The binder studied here, a nanobody, covers two helical stretches and the loop between them on a YlxR domain-containing protein from Arcanobacterium. The surface is rich in alanine and valine, with serines and other polar residues scattered among them. The structures and binding effects described below may be plausible, but all are computed and none has been measured.

Target sequence: MNMAGFRDRIMVRTCIGCRDKACRNELLRVVACNDGTVYPDPQASMQGRGAWIHPCSKCVAQAVKTSQFARAFKRPIANTGAVVAYVSDFVRSAQLCANNPMKAGREPMGTR

Starting nanobody: EVQLVESGGGLVQAGGSLRLSCVASGISIDDAILAWYRQPPGNERDWVATIAESSTYYADSVKGRFTVSRDNAKNTLYLQMNSLEPEDTATYYCWDFTNDIWGQGTLVTVSS

The two are predicted to dock like this:
């Protein structure tokens, strides 16, 4: 059955940027709203259909350039800027603080 | 080859204003996803602001004081910094999100 069959398959998603498979804990969930805005969902807790992407500039830039958000959500996408901004903050922290996952927490964009 | 060159840094008193420039070559700035980062002396590089498509995003620490804009005719990204505080002292970098290219930085020193 689903629980016993493929635990690794349940945890695996395809990045819409590079199209490689990765464990979902390595990926950022994103969700599209009806107005065509895509939001980061780092806690994987927002309602609705999600897509998954590596939280790195390369994968996000590729997805923007090749319209992979629109393809993944099967709708026009008007704004991906919130995801870009989230990854900008995330990538900067990870690059500078190497091997420090605390900087990649659930925080909204920016720090308090 | 993509190149980013920052300028406009200097010494300014607290409460003052300064505008930084980032001149791009090898890319068209109107298509680019660009960001400003800063590195305080002896500290890690922090995200400041991102411009993507028609949207701009700011770190909480600079929101309301800093404005990012671009001049497509000059292929230049700007960072207008108002109400400067000593904590804004840093080397400021321009970053091309898409190509992962950094400028060499421009130093801003805010004295009290």
């Amino acid at each position: 059955m689903n629980m016993a069959g493929f635990r690794d398959r349940i945890m695996v998603r395809t990045c819409i940027g590079c199209r490689d498979k990765a464990c979902r804990n390595e990926l950022l969930r994103v969700v599209a709203c009806n107005d065509g805005t895509v939001y980061p969902d780092p806690q994987a807790s927002m309602q609705g259909r999600g897509a998954w992407i590596h939280p790195c500039s390369k994968c996000v830039a590729q997805a923007v350039k090749t319209s992979q958000f629109a393809r993944a959500f099967k709708r026009p996408i008007a704004n991906t800027g919130a995801v870009v901004a989230y990854v900008s903050d995330f990538v900067r922290s990870a690059q500078l603080c190497a091997n420090n996952p605390m900087k990649a927490g659930r925080e909204p964009m920016g720090t308090r | 080859e993509v190149q980013l060159v920052e300028s406009g840094g200097g010494l300014v008193q607290a409460g003052g204003s300064l505008r930084l420039s980032c001149v791009a070559s090898g890319i068209s700035i109107d298509d680019a996803i660009l960001a400003w980062y800063r590195q305080p002396p002896g500290n890690e590089r922090d995200w400041v602001a991102t411009i993507a498509e028609s949207s701009t995003y700011y770190a909480d620490s600079v929101k309301g004081r800093f404005t990012v804009s671009r001049d497509n005719a000059k292929n230049t990204l700007y960072l207008q910094m108002n109400s400067l505080e000593p904590e804004d002292t840093a080397t400021y970098y321009c970053w091309d999100f898409t190509n992962d290219i950094w400028g060499q930085g421009t130093l801003v020193t805010v004295s009290s």

Numbering is sequential along each chain and follows no antibody scheme. In the starting model, the binder's CDR3 lies against the target helix carrying Ser57, Val60 and Ala61, and also reaches Val84 and Val87 on the other helix. CDR2 meets the target from Asn79 to Ser88, CDR1 touches Val84, and framework Trp47 covers the target's Ala85, Ser88 and Asp89. Each mutant is built on the running best and compared with it.

## Mutant 1: E53L

E53L comes out far behind the starting design in the prediction. The binder's Glu53, in CDR2, only grazes the target's Val64, Asn79, Thr80 and Gly81, yet with leucine there the nanobody cannot be placed with confidence. Such light contacts do not explain so large a loss. Possibly a charged group suits this partly polar loop better than a hydrocarbon does.

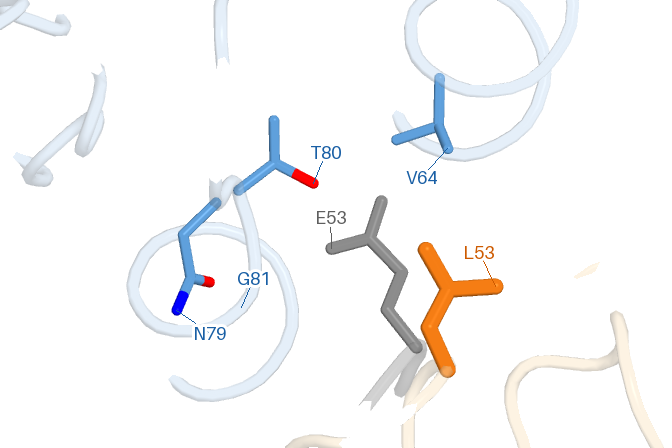
E53L laid onto the earlier pose near target Val64, Asn79, Thr80 and Gly81, with the old side chain gray, the new one orange and the target's residues blue. In every panel, a dashed line is a polar contact in that particular model; the discussion ignores those that don't recur across predictions.

## Mutant 2: S55D

With S55D, the design comes out behind in the prediction. Ser55 in CDR2 makes a hydrogen bond to the target's Asn79, while the aspartate version has no reliable pose. A serine hydroxyl can donate or accept a hydrogen bond, whereas a carboxylate normally only accepts and is costly to remove from water. Either difference could matter here.

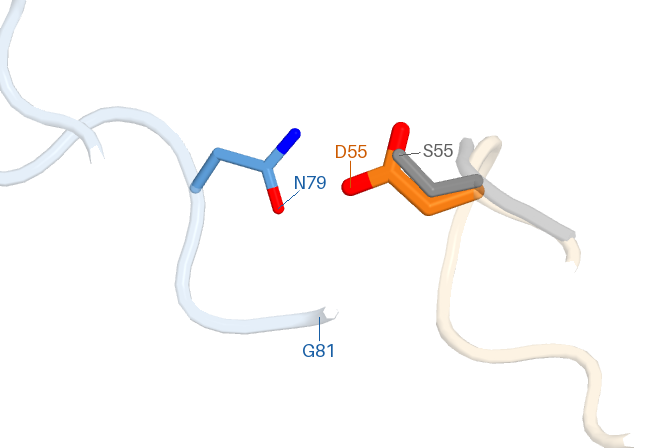
S55D laid onto the earlier pose, with target Asn79 and Gly81.

## Mutant 3: T98V

The T98V mutant comes out far ahead in the prediction. In CDR3, Thr98 rests against the target's Ala61, and Val98 lies against Lys65, one helical turn along. The two side chains have nearly the same shape, with a methyl replacing the hydroxyl. Since much of a lysine side chain is hydrocarbon, a fully nonpolar partner probably fits this stretch of helix better. T98V is carried forward as the running best.

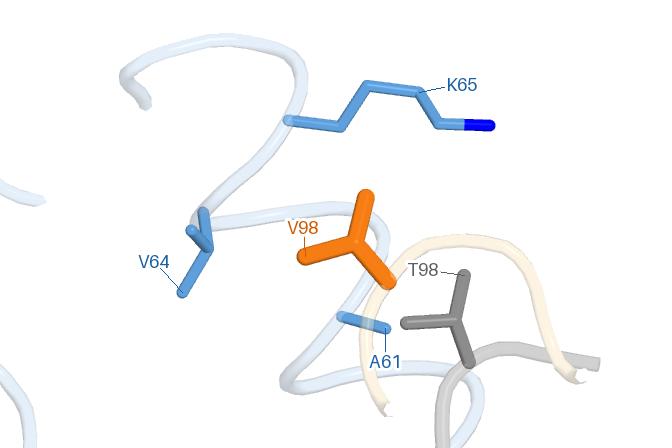
T98V with target Ala61, Val64 and Lys65.

## Mutant 4: F97W

F97W falls far behind the running best in the prediction. The binder's Phe97, in CDR3, spans both target helices, touching Ser57, Val60, Ala61, Val84 and Val87. Tryptophan keeps these except Ala61, and both touches and hydrogen bonds to the target's Ser88, which also gains a bond from the binder's Thr50. The extra bonds do not rescue it, perhaps because the larger ring fits less well between the helices.

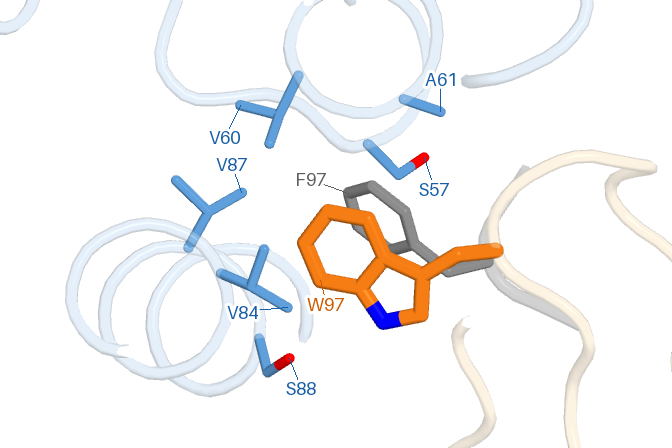
F97W, with the old binder laid onto the new pose, beside target Ser57, Val60, Ala61, Val84, Val87 and Ser88.

## Mutant 5: N99T

In the prediction, N99T comes out behind. Neither asparagine nor threonine at this CDR3 position holds a lasting contact with the target, so the contacts offer no explanation. One possibility is that asparagine, which tolerates unusual backbone angles, supports the loop's shape better than beta-branched threonine.

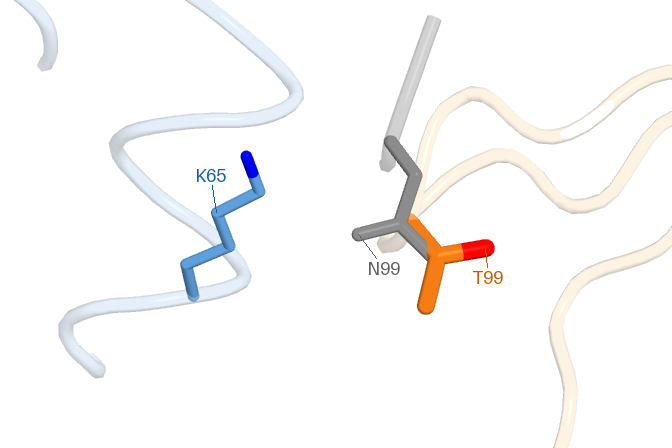
N99T with target Lys65.

## Mutant 6: Y57S

Y57S leaves the design far behind in the prediction. The binder's Tyr57, in CDR2, lies across the target's Gly81, Ala82 and Ala85 and hydrogen bonds to the backbone of Ala82. With serine, no dependable pose emerges. Glycine and alanine leave a helix surface open enough for a flat ring to approach the backbone, and serine is presumably too short to supply either the cover or the bond.

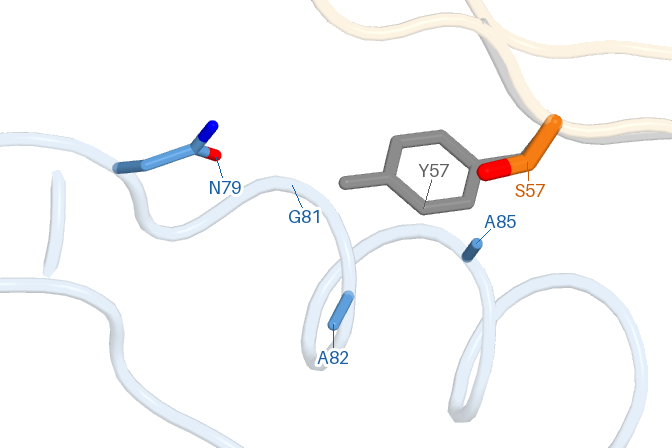
Y57S laid onto the earlier pose, with target Asn79, Gly81, Ala82 and Ala85.

## Mutant 7: Y57M

The Y57M substitution comes out far behind in the prediction. Methionine still reaches the target's Gly81 and Ala85, but it loses both the packing and the backbone bond at Ala82, and the binder shifts position. A flexible hydrophobic chain appears to be a poor stand-in for a rigid ring with a polar tip.

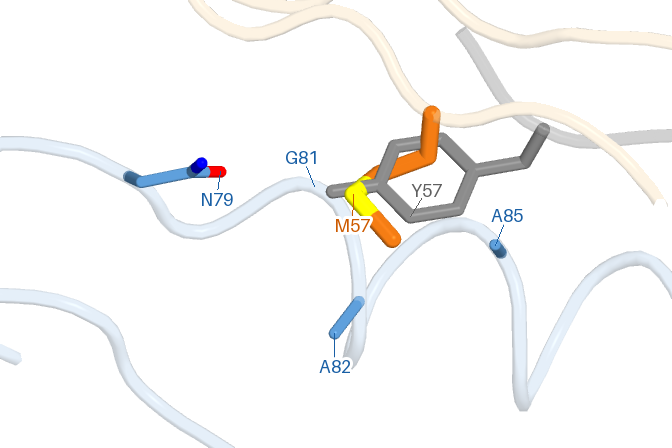
Y57M with target Asn79, Gly81, Ala82 and Ala85.

## Mutant 8: Y57V

With Y57V, the mutant lands far behind in the prediction. Of tyrosine's partners on the target, valine keeps only Ala85, and the pose again moves. Valine is short and has no side-chain hydrogen-bonding group, so it probably cannot span this flat patch.

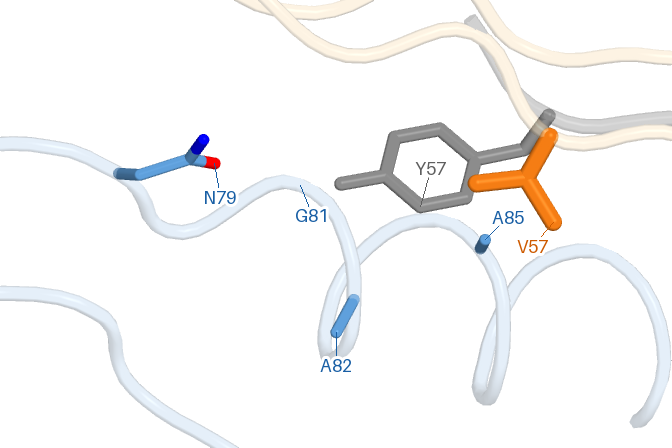
Y57V with target Asn79, Gly81, Ala82 and Ala85.

## Mutant 9: Y57R

Y57R comes out far behind in the prediction. Arginine lies against the target's Ala82 and Ala85 but gives up Gly81 and the backbone bond. Elsewhere, the binder's Thr50 bonds to target Ser88, its Ala52 meets target Val84, and its Glu53 bonds to the backbone of target Thr80, while its Ser55 loses the bond to target Asn79. Taken together, the substitutions at position 57 suggest that the site needs tyrosine's combination of ring and hydroxyl, though they do not separate the two.

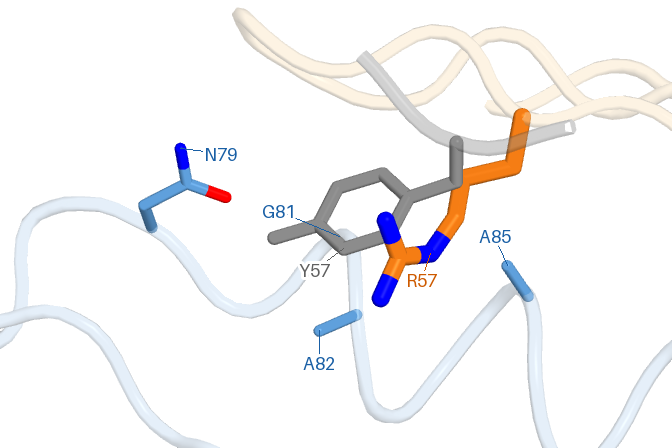
Y57R with target Asn79, Gly81, Ala82 and Ala85.

## Mutant 10: A52L

The prediction puts A52L far behind. In the running best, Ala52 of CDR2 only brushes the target's Gly81, whereas leucine packs against Val84. A new hydrophobic contact looks attractive, so the contacts alone do not account for the result. The added bulk may crowd neighbouring binder residues or disturb how CDR2 sits.

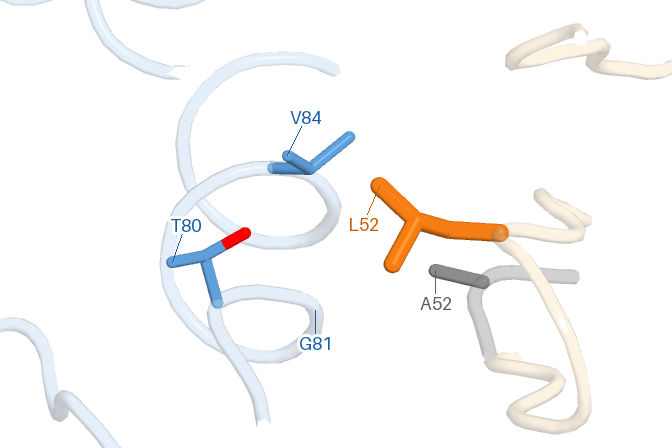
A52L with target Thr80, Gly81 and Val84.

## Mutant 11: T50N

T50N comes out about level with the running best in the prediction. In that design, Thr50 of CDR2 makes only glancing contact with the target's Val84 and Ser88. The longer asparagine forms a hydrogen bond to Ser88, but a bond that replaces ones to water may bring little net gain. Threonine stays.

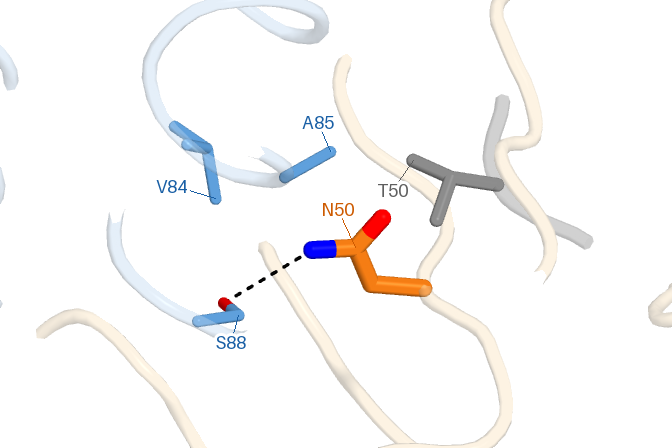
T50N with target Val84, Ala85 and Ser88.

## Mutant 12: I33L

The I33L mutant ends up behind in the prediction. Ile33 in CDR1 packs against the target's Val84, while leucine meets Val64 on the other helix instead. The two side chains are isomers of similar hydrophobicity, so the likely difference is shape, with isoleucine's branching better suited to Val84.

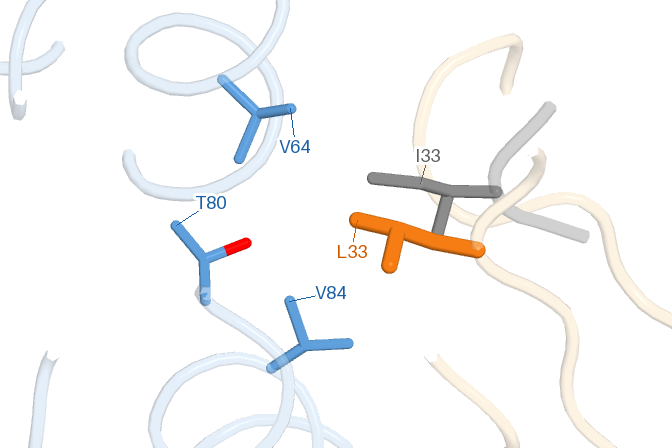
I33L with target Val64, Thr80 and Val84.

## Mutant 13: W95Y

W95Y comes out behind in the prediction. Trp95, at the base of CDR3, rests on the target's Ser57. Tyrosine keeps that contact and adds a hydrogen bond to the same serine, but the binder shifts. Its Ile33 moves from target Val84 to Ala61, its Phe97 trades target Val60 and Ala61 for Ser88, and its Thr50 bonds to that serine too. The new polar contacts seem not to repay the disturbed hydrophobic packing.

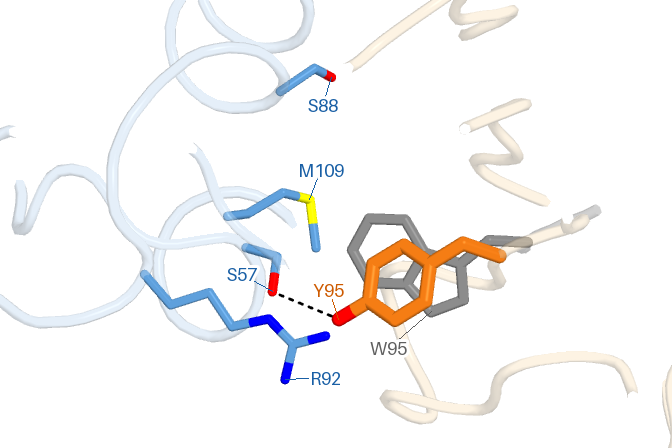
W95Y with target Ser57, Ser88, Arg92 and Met109.

## Mutant 14: E53T

With E53T, the design drops far behind in the prediction. The binder's Glu53 lightly touches the target loop from Ala78 to Gly81, and the threonine version yields no trustworthy pose. Polar threonine thus fares as poorly as nonpolar leucine did. Both remove the negative charge, which may be the common cause, although the models show no salt bridge from Glu53 to the target.

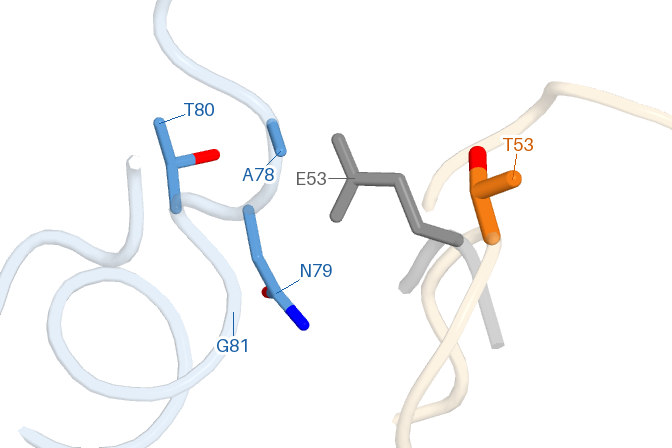
E53T laid onto the earlier pose, with target Ala78, Asn79, Thr80 and Gly81.

## Mutant 15: A52Y

A52Y comes out far behind in the prediction. Where alanine just grazes the target's Gly81, tyrosine lies against Thr80 and the binder moves. As with leucine, a larger side chain finds a new contact at an overall cost, suggesting that this part of CDR2 has little spare room.

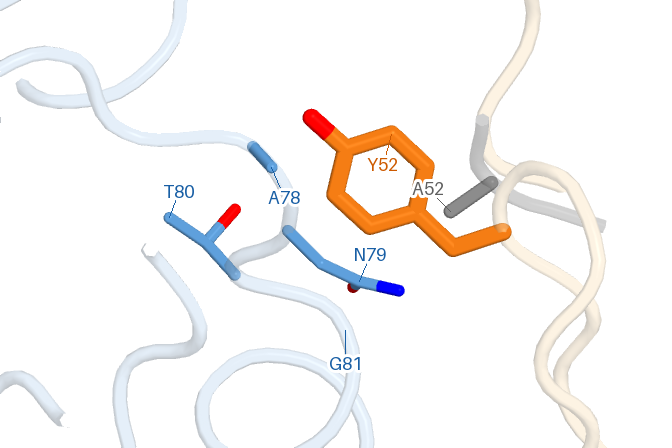
A52Y with target Ala78, Asn79, Thr80 and Gly81.

## Mutant 16: W95V

In the prediction, W95V comes out far ahead. Valine gives up tryptophan's contact with the target's Ser57 and makes no steady contact of its own, but the binder's Val98 now packs against the target's Val64 as well. The benefit therefore looks indirect. Removing the aromatic ring, which tyrosine retained, may let CDR3 settle more comfortably along the helix. W95V joins T98V in the running best.

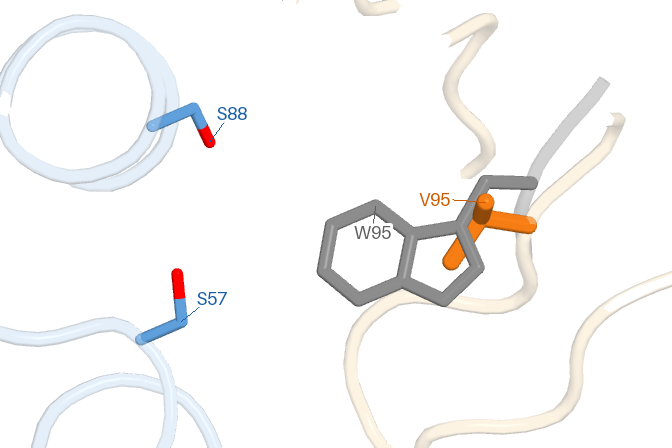
W95V with target Ser57 and Ser88.

## Mutant 17: A52Y

Made on the new running best, A52Y comes out far behind in the prediction. The binder's Ala52 sits at the very edge of contact with the target's Asn79 and Gly81, and this time tyrosine finds no lasting partner. Seeing the loss on both backgrounds supports the idea that the position needs a small residue.

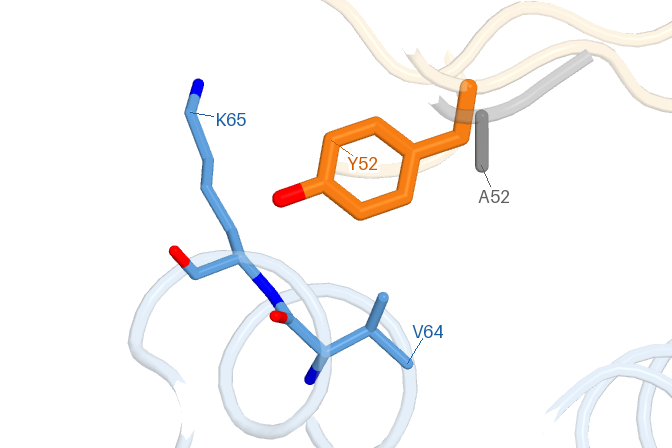
A52Y, with the old binder laid onto the new pose, beside target Val64 and Lys65.

## Mutant 18: E53D

The prediction has E53D roughly even with the running best. The binder's Glu53 now rests against the target's Asn79, while the shorter aspartate only skims Ala78 and Asn79. Keeping the carboxylate preserves the outcome despite lighter contact, which hints that charge matters more than reach, although leucine and threonine were tried on earlier backgrounds. Glutamate is retained.

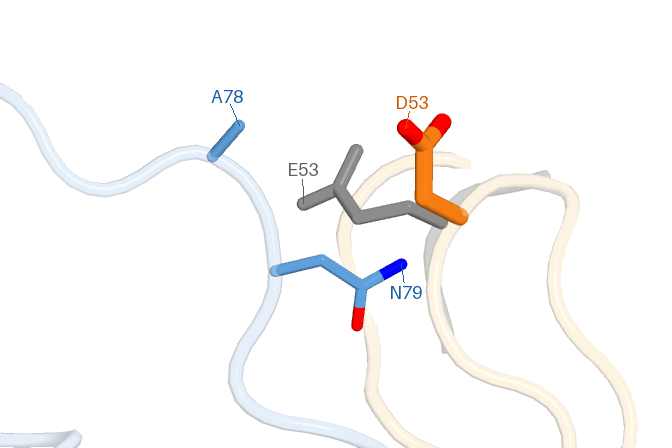
E53D with target Ala78 and Asn79.

## The resulting design

The best design overall is W95V/T98V. It comes out far ahead of the starting nanobody in the prediction, and its interface is modelled with confidence.

Final sequence: EVQLVESGGGLVQAGGSLRLSCVASGISIDDAILAWYRQPPGNERDWVATIAESSTYYADSVKGRFTVSRDNAKNTLYLQMNSLEPEDTATYYCVDFVNDIWGQGTLVTVSS

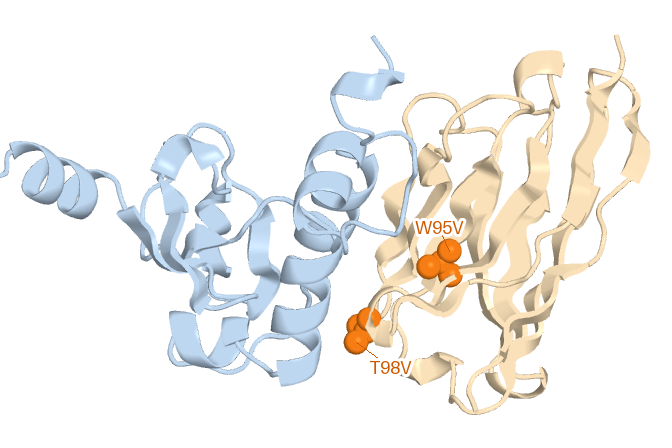
The whole final complex, with the target pale blue, the binder pale orange and the side chains changed from the start shown as orange spheres.

## What this target wants from a binder

The predictions favor well-fitted nonpolar side chains on the two helices. The binder's Phe97 bridges target Ser57, Val60, Ala61 and Val84, its Val98 covers target Val64 and Lys65, and its Ile33 meets target Val84. At binder position 95, a compact valine is preferred to either aromatic residue tried, even without a steady target contact. Framework Trp47 stays on target Ala85, Ser88 and Asp89, though it was never varied.

In CDR2, the predictions favor tyrosine at 57, lying over target Gly81, Ala82 and Ala85 and bonding to the backbone. They also favor a small alanine at 52, an acidic residue at 53, and serine at 55 for its bond to target Asn79. Position 50 accepts threonine or asparagine.

The changes to avoid, on these predictions, are replacing the binder's Tyr57, enlarging Ala52 or Phe97, and removing the charge at 53, with smaller penalties for I33L, S55D and N99T. Extra hydrogen bonds to the target's Ser57 or Ser88 never come with a predicted gain here, so they are a poor reason to disturb packing that already fits.